# Editing a nanobody against a DHHA1 domain-containing protein

The target is a DHHA1 domain-containing protein from Nitrososphaera.

Target sequence: STTRKVRAEGESAFKKLKALSRERLQSIAPAAGGNIKVYSGAFSGLADEALQEFAGAKIAEPGIIVVLANAAGADSAYFILARSEAIDLDCNKVFREAAGTNGRGGGKPHFVTGMVKKEKAEEIIRKISGDVLRLT

Starting nanobody, numbered sequentially: QVQLVESGGGLVQSGDSLRLSCTASGRTFSKDILGWYRQAPGKRRELVADIVFEYYTHYADSVKGRFTISRDNTKDTVYLQMNSLKPEDTAVYYCNANHGVELEDYWGKGTQVTVSS

Folding the sequences together gives this model.
């Protein structure tokens, strides 16, 4: 039927978007300082789930921080800040300080998600990346 | 109304296994970070395990290798498989669901696990 066919096509399109998103995220070159590597980038039109997947896979390795934004709407971008287990950093505090009134979010000390103003995403990423690299 | 309901607790002997379940009503878990915490008498609540979406699991050192967290988003359920239980694992175990974007943090009422020697 038309309804079943449209559902199947939507599911296939999402899988393709996720795969393309993975390829884009794999191209990130990390910034390194001391024992820490920071994977960061501001994107648009990716699958948010691919950002989650990338961050989760990366922080399973030691010494990793992930700072990503993905604009999907007119005004805002999905945001991830995550870190490896051994890094002594409260991602909630770091995100709150960097985003201020330009975003909202929270999570666990090792993994925060949020929404930030689209036009502030790169600035927030740069501030977090700079702050965490100075800790090395 | 969001409610998280834990089940599967009980009294067992050292070395036994238990499987805890937590099911949401009024909420879809698929976009949450899910976790299990525990609180023994006179102690602070501590993280046992969390699962970040479907992509990353994190365990307290004291339970690594013995406990496994998993999720089934089609049933809005998170599990904690607890093997090789020790008396030190005795506590009330709480389910947690957290959604960072929505600033939502939900807790169950807890289920008692008691491990006798």
């Amino acid at each position: 039927s038309t309804t079943r066919k449209v559902r199947a096509e939507g599911e296939s399109a999402f899988k393709k978007l996720k795969a393309l998103s993975r390829e884009r995220l794999q191209s990130i070159a990390p910034a390194a300082g001391g024992n820490i590597k920071v994977y960061s980038g501001a994107f648009s039109g990716l699958a948010d789930e691919a950002l989650q997947e990338f961050a989760g896979a990366k922080i399973a390795e030691p010494g990793i921080i992930v700072v990503l934004a993905n604009a999907a709407g007119a005004d805002s971008a999905y945001f991830i800040l995550a870190r490896s287990e051994a890094i002594d950093l409260d991602c909630n505090k770091v995100f709150r300080e960097a985003a201020g009134t330009n975003g909202r979010g929270g999570g666990k000390p090792h993994f925060v998600t949020g929404m930030v103003k689209k036009e502030k995403a790169e600035e927030i990423i740069r501030k977090i990346s700079g702050d965490v690299l100075r800790l090395t | 109304q969001v409610q998280l309901v834990e089940s599967g607790g009980g009294l067992v002997q050292s070395g036994d296994s238990l499987r805890l379940s937590c099911t949401a009503s009024g909420r879809t878990f698929s976009k949450d970070i899910l976790g299990w915490y525990r609180q023994a008498p006179g102690k602070r609540r501590e993280l046992v395990a969390d699962i970040v979406f479907e992509y990353y699991t994190h365990y307290a050192d004291s339970v690594k290798g013995r406990f496994t967290i998993s999720r089934d988003n089609t049933k809005d359920t998170v599990y904690l498989q607890m093997n090789s239980l020790k008396p030190e694992d005795t506590a009330v175990y709480y389910c947690n669901a957290n959604h960072g974007v929505e600033l939502e943090d939900y807790w169950g009422k807890g289920t008692q696990v008691t491990v006798s020697s």

All structures and binding effects described here were computed rather than measured.

## H58L+N98D+H99N

In the starting binder, the first reference, H58 of CDR2 rested against target E85 and H110. In CDR3, N98 touched target G107, while H99 had no lasting contact. The predicted consequence for complex formation was a gain, and this candidate became the reference.

L58 and D98 kept their predecessors' partners, N99 stayed free, and binder G100 lost a backbone hydrogen bond to target G106. These contacts did not explain the gain.

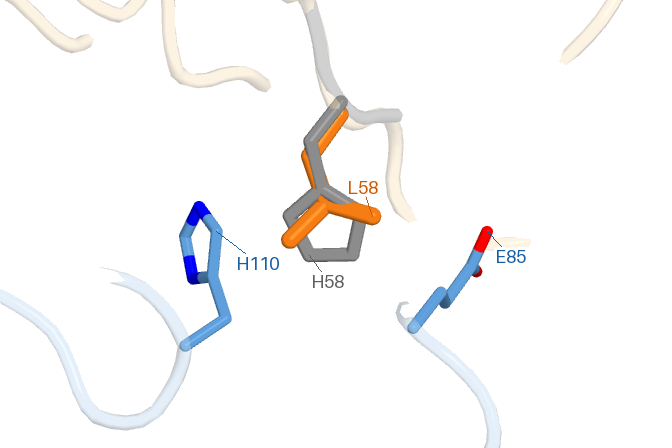
H58L beside target E85 and H110, with the old side chain gray, the new one orange and target residues blue. Throughout, dashed lines are the polar contacts of just the one model drawn; the text follows the consensus of the predictions, so the two can differ.

## L58E+D98N+L103E

Binder L58 lay against target E85 and H110, D98 against G107, and L103 of CDR3 against strand residues R104 and G105. As a variant of the reference, this candidate was predicted to be a much weaker binder.

E58 formed a salt bridge with target R83 and E103 with target R104, but E58 also sat near the negative E85, and N98 only grazed the target. Repulsion and looser packing may have outweighed the new charge pairs.

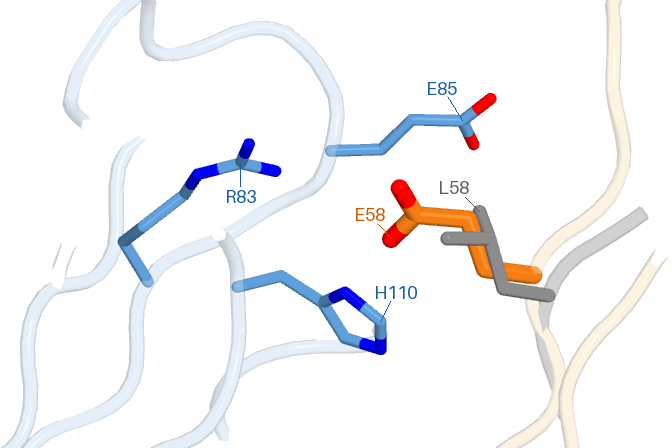
L58E with target R83, E85 and H110.

## L103E

This edit alone replaced the binder leucine that covered target R104 and G105. The computed outcome for engagement of the target was a large loss.

E103 still touched R104, but without a salt bridge, and it no longer packed against G105. In this setting, the glutamate probably gave up nonpolar contact without gaining a charge pair in return.

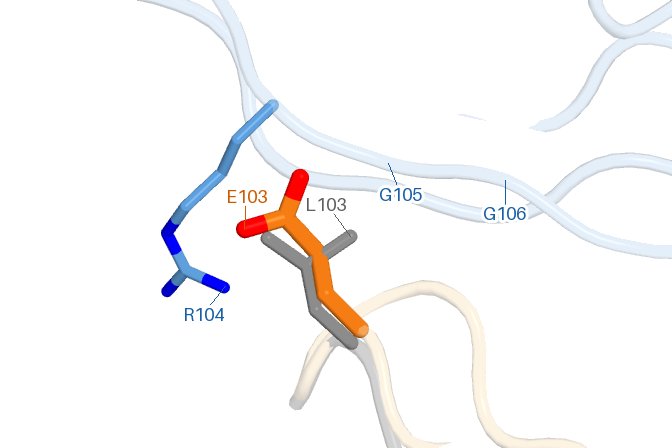
L103E with target R104, G105 and G106.

## D50L+F53Y+V101A

In CDR2, D50 touched target K108 and H110, and F53 met target Q52, F111 and T113. V101 of CDR3 sat on target strand residues Y78, T113, G114 and M115. The binder bearing these edits was predicted to stick far less well than the reference.

No reliable pose emerged. Losing the acid near a lysine, adding a hydroxyl to a packed ring and shrinking the valine were all plausible causes.

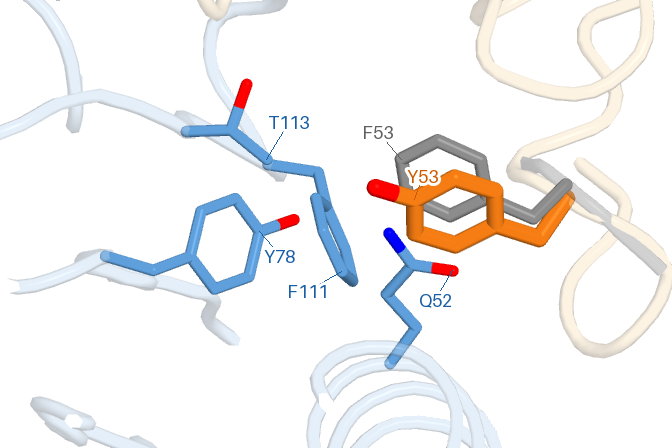
F53Y overlaid on the reference pose, with target Q52, Y78, F111 and T113.

## I33V+Y55F+Y56N

I33 of CDR1 contacted target K108 and F111. In CDR2, Y55 lay along target helix residues Q52 and E53, while Y56 spanned target G56, I59, A60 and H110. The modelled effect on complex formation was a large loss.

F55 kept its partners, but V33 lost F111, and binder F53 lost T113. N56 hydrogen-bonded to the backbone of target G56 but no longer reached A60 or H110. The smaller side chains likely covered too little surface.

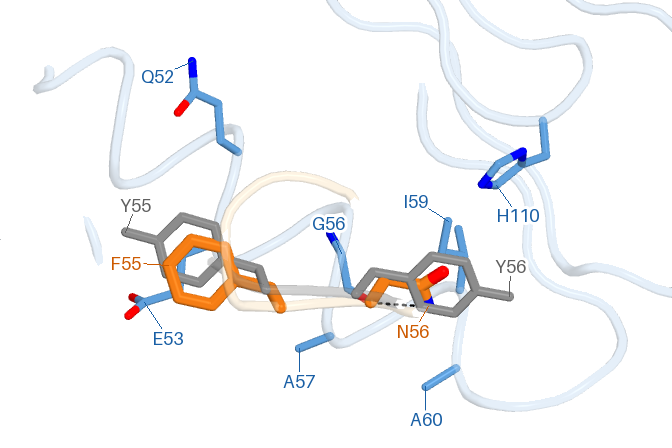
Y56N and Y55F with target Q52, E53, G56, I59, A60 and H110.

## F53L

The ring of binder F53 packed against target Q52, F111 and T113. With leucine there, the candidate was predicted to be a far weaker binder than the reference.

It could not be placed with confidence. Since leucine is also hydrophobic, this single edit suggested that the site depended on the size and shape of phenylalanine, perhaps for aromatic packing with F111.

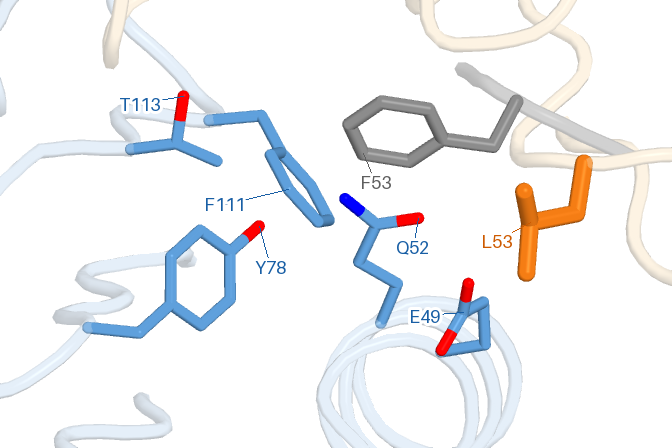
F53L with target E49, Q52, Y78, F111 and T113.

## Y55H+G100D+V101P

Binder Y55 touched target Q52 and E53, the G100 backbone hydrogen-bonded to target T113, and V101 covered target Y78 and T113 through M115. The predicted outcome for engagement was a steep loss.

The binding geometry became uncertain. Glycine permits unusual backbone angles, whereas proline restricts them and lacks an amide hydrogen, so CDR3 may no longer have fitted the target's strands.

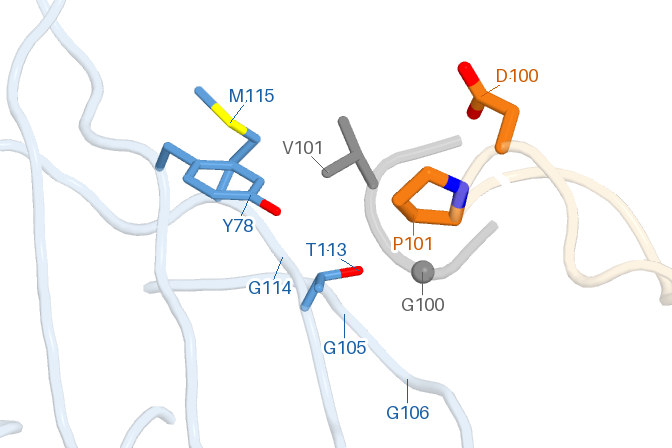
V101P and G100D overlaid on the reference pose, with target Y78, G105, G106 and T113 through M115.

## D50E+Y55I+Y56T

Binder D50 met target K108 and H110, while Y55 and Y56 covered the target helix between Q52 and A60. The binder carrying these edits was expected to hold the target much more poorly than the reference.

No dependable complex was obtained. D50E kept its charge but added length, and short, branched side chains replaced both rings. The rings seemed the likelier loss, although none of these edits was tested alone.

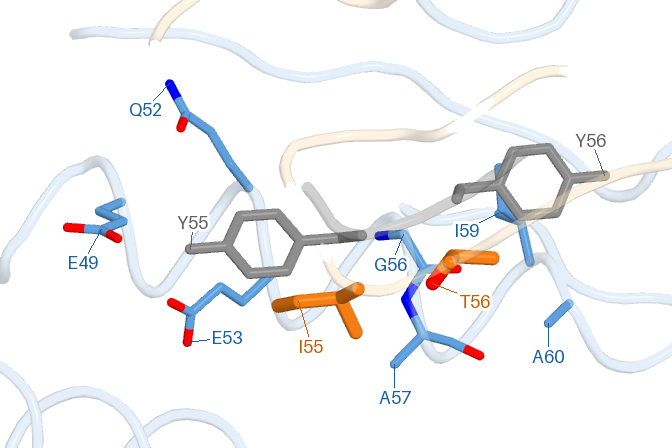
Y56T and Y55I with target Q52, E53, G56, I59 and A60.

## E102R

This edit reversed the charge of binder E102, a CDR3 residue with no persistent target contact. The predicted consequence for complex formation was a gain, and the candidate became the reference.

R102 made no persistent contact either. An effect on loop shape or longer-range electrostatics was possible, but the contacts offered no explanation.

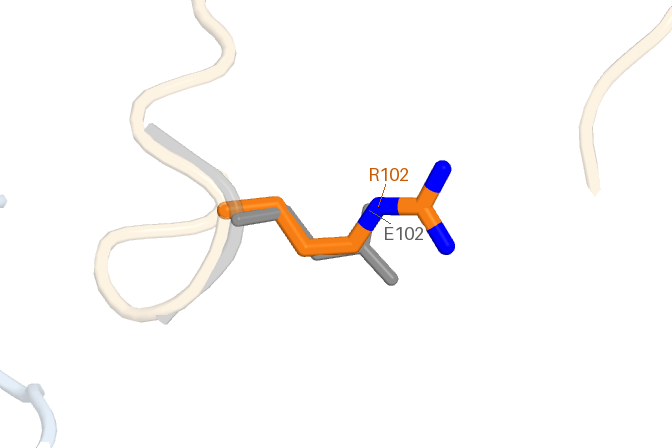
E102R, with no target residue close enough to be drawn.

## D50G+D98A+V101Q

In the new reference, D50 hydrogen-bonded to target H110, D98 touched target K108, and V101 sat on target Y78 and T113 through M115. This variant was predicted to be a much weaker binder.

Its pose was unresolved. The edits stripped acidic groups from beside the target's K108 and H110 loop and put a polar amide on a largely nonpolar patch. Either could have hurt.

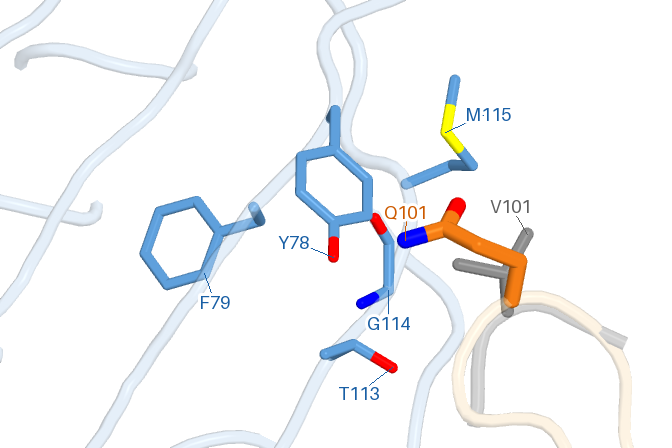
V101Q overlaid on the reference pose, with target Y78, F79, T113, G114 and M115.

## Y56W

Binder Y56 reached from target G56, I59 and A60 on the helix to H110 on a loop. The computed outcome of this edit for engagement was a large loss.

The candidate had no convincing pose. Tryptophan is aromatic too, but its broader ring system may not have fitted between helix and loop.

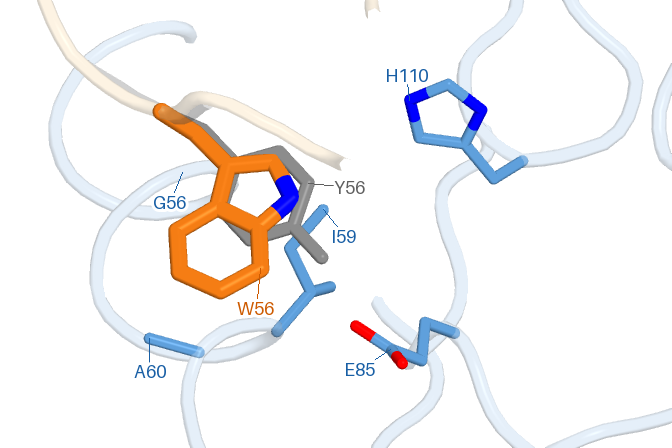
Y56W with target G56, I59, A60, E85 and H110.

## Y56H+G100E+L103Y

Binder Y56 linked the target helix to H110, G100 brushed target G105, G106 and T113, and L103 lay on target R104 and G105. The edited binder was predicted to stick far worse than the reference.

Its placement was unreliable. Histidine offered a smaller, more polar ring, while the other edits added bulk beside the target's strands, so underfilling and crowding were both possible.

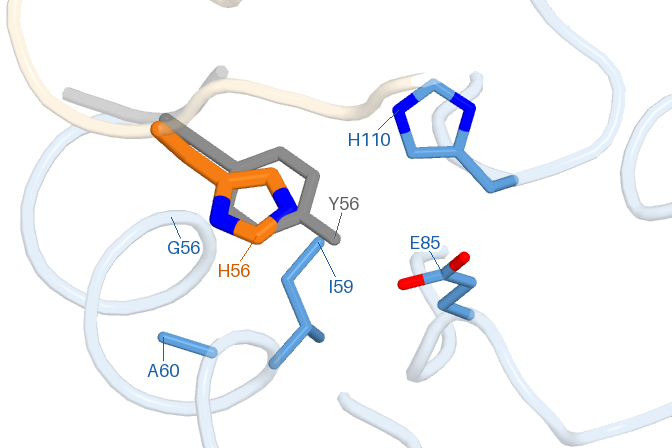
Y56H with target G56, I59, A60, E85 and H110.

## D50G+G100P+D105N

Binder D50 hydrogen-bonded to target H110, G100 lightly touched target G105, G106 and T113, and D105 of CDR3 had no stable partner. The modelled consequence for complex formation was a large loss.

No pose could be trusted. Glycine removed the side chain that bonded to H110, and proline may have forced CDR3 into an unsuitable shape.

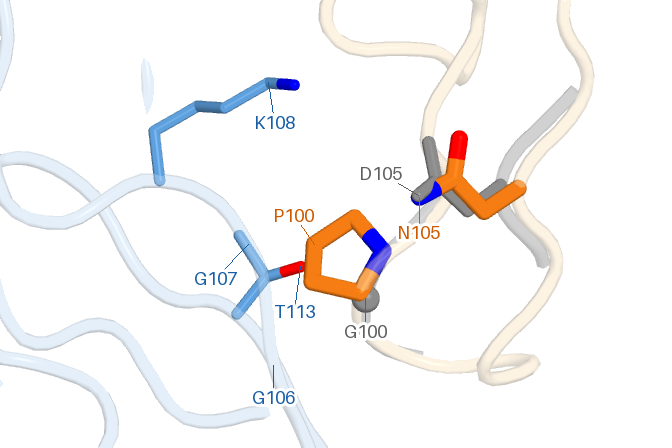
G100P and D105N overlaid on the reference pose, with target G106, G107, K108 and T113.

## Y55F+V101T+D105E

Binder Y55 hydrogen-bonded to target K18 and packed against Q52 and E53. V101 covered target Y78 and T113 through M115, and D105 was unengaged. This candidate was predicted to be a far weaker binder than the reference.

F55, lacking the hydroxyl, lost the K18 bond and lay against target E49 and E53. T101 left the valine's patch and only skimmed target R104 through G106, while binder L103 lost R104 and E105 stayed free. Threonine resembles valine in shape, so its polarity may have displaced the loop.

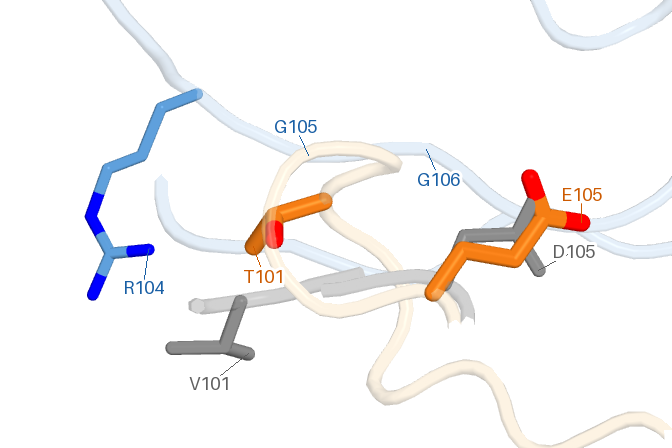
V101T and D105E with the old binder overlaid on the new pose, beside target R104, G105 and G106.

## Y56L

The ring of binder Y56 contacted target G56, I59, A60 and H110. The predicted outcome of this edit for engagement was a severe loss.

L56 retained I59 and A60 but lost target G56 and H110. Together with the tryptophan result, this suggested that the site needed tyrosine's particular reach and flat shape, beyond mere hydrophobicity.

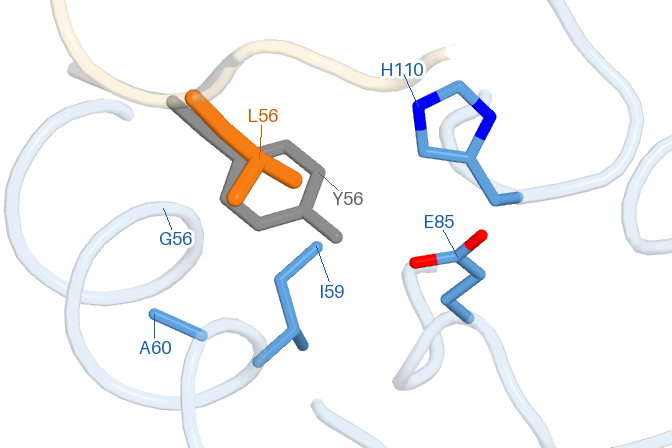
Y56L with target G56, I59, A60, E85 and H110.

## N96D+G100N+L103Q

In CDR3, N96 hydrogen-bonded to target K108, G100 grazed target G105, G106 and T113, and L103 rested on target R104 and G105. The binder bearing these edits was expected to stick much less well than the reference.

No well-defined complex resulted, although aspartate could in principle have paired with K108. As in earlier candidates, a side chain at binder position 100 may have been hard to accommodate.

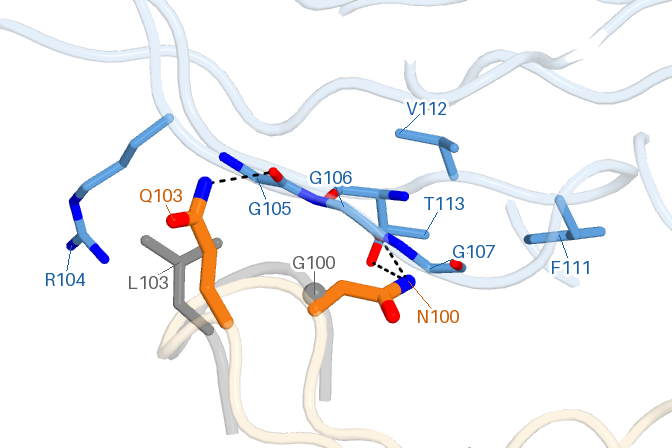
G100N and L103Q with target R104 through G107 and F111 through T113.

## K31N+L103E+D105N

K31 of CDR1 made only glancing contact with target E49. Binder L103 packed against target R104 and G105, and D105 had no regular partner. The predicted consequence for complex formation was a gain, and this candidate became the reference.

N31 hydrogen-bonded to target Q52. E103 formed a salt bridge with target R104 while keeping contact with G105, N105 brushed target K108, and binder D98 picked up target G107.

L103E alone had been costly, so its surroundings apparently mattered. With R102 present and D105 neutralized, the glutamate had fewer acidic neighbours and may have settled more easily. No single edit could be given the credit.

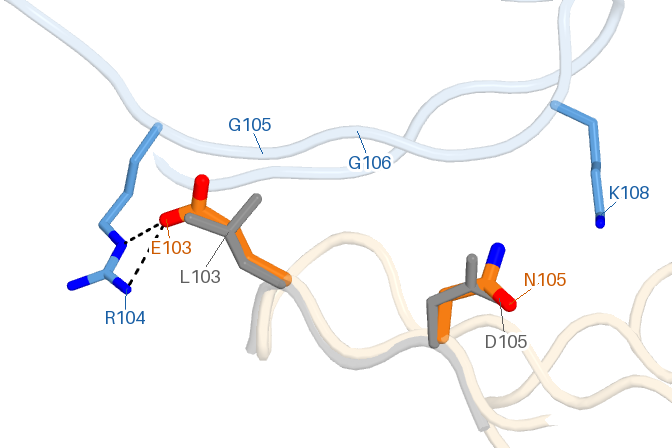
L103E and D105N with target R104, G105, G106 and K108.

## Y55D+Y56G+D98N

Binder Y55 now hydrogen-bonded to target K18 and E49 and packed along E49, Q52 and E53. Y56 spanned the target helix and H110, and D98 touched target G107 and K108. This variant was predicted to be a much weaker binder than the reference.

It yielded no credible pose. Both rings were gone, D55 would have faced the target's glutamates, and N98 gave up a negative charge beside K108. Any of these could have contributed.

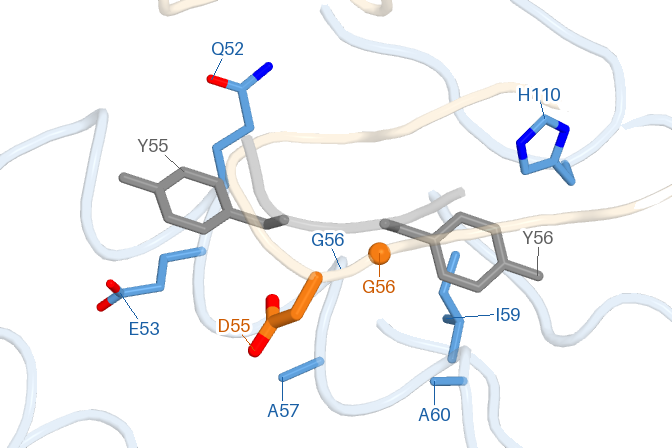
Y55D and Y56G with target Q52, E53, G56, I59, A60 and H110.

## The resulting design

The best design carried K31N+H58L+N98D+H99N+E102R+L103E+D105N. It was predicted to bind far better than the starting nanobody, with a confidently modelled interface.

Final sequence: QVQLVESGGGLVQSGDSLRLSCTASGRTFSNDILGWYRQAPGKRRELVADIVFEYYTLYADSVKGRFTISRDNTKDTVYLQMNSLKPEDTAVYYCNADNGVREENYWGKGTQVTVSS

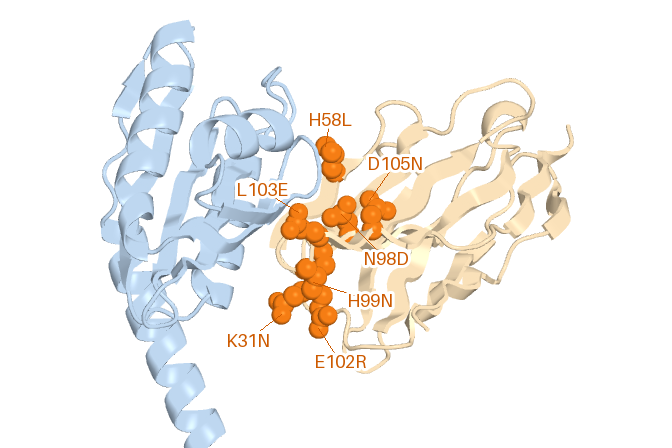
The whole final complex, with the target pale blue, the binder pale orange and side chains that differ from the start as orange spheres.

## What this target wants from a binder

The predictions favored an aromatic CDR2. Single edits gave the clearest support to binder F53, against target Q52, F111 and T113, and binder Y56, between the target helix and H110. Leucine fared poorly at both positions, as did tryptophan at 56. Binder Y55 supplied a ring for the helix and hydrogen bonds to target K18 and E49, though it was never edited alone.

In CDR3, the predictions favored a flexible G100 and a nonpolar V101 against the target's strands. Around the target's K108 and H110 loop, they favored keeping the binder's polar Y37, D50, N96 and D98, with I33 and L58 providing packing. This evidence came from combined edits or contacts alone and was less direct.

Predicted gains came at the margins, with the core intact: R102 by itself, and N31 and E103 as part of a group, facing target Q52 and R104. The predictions argued against resizing the CDR2 rings, replacing G100 or V101, adding an acid near target E85, or assuming that a salt bridge would repay lost packing.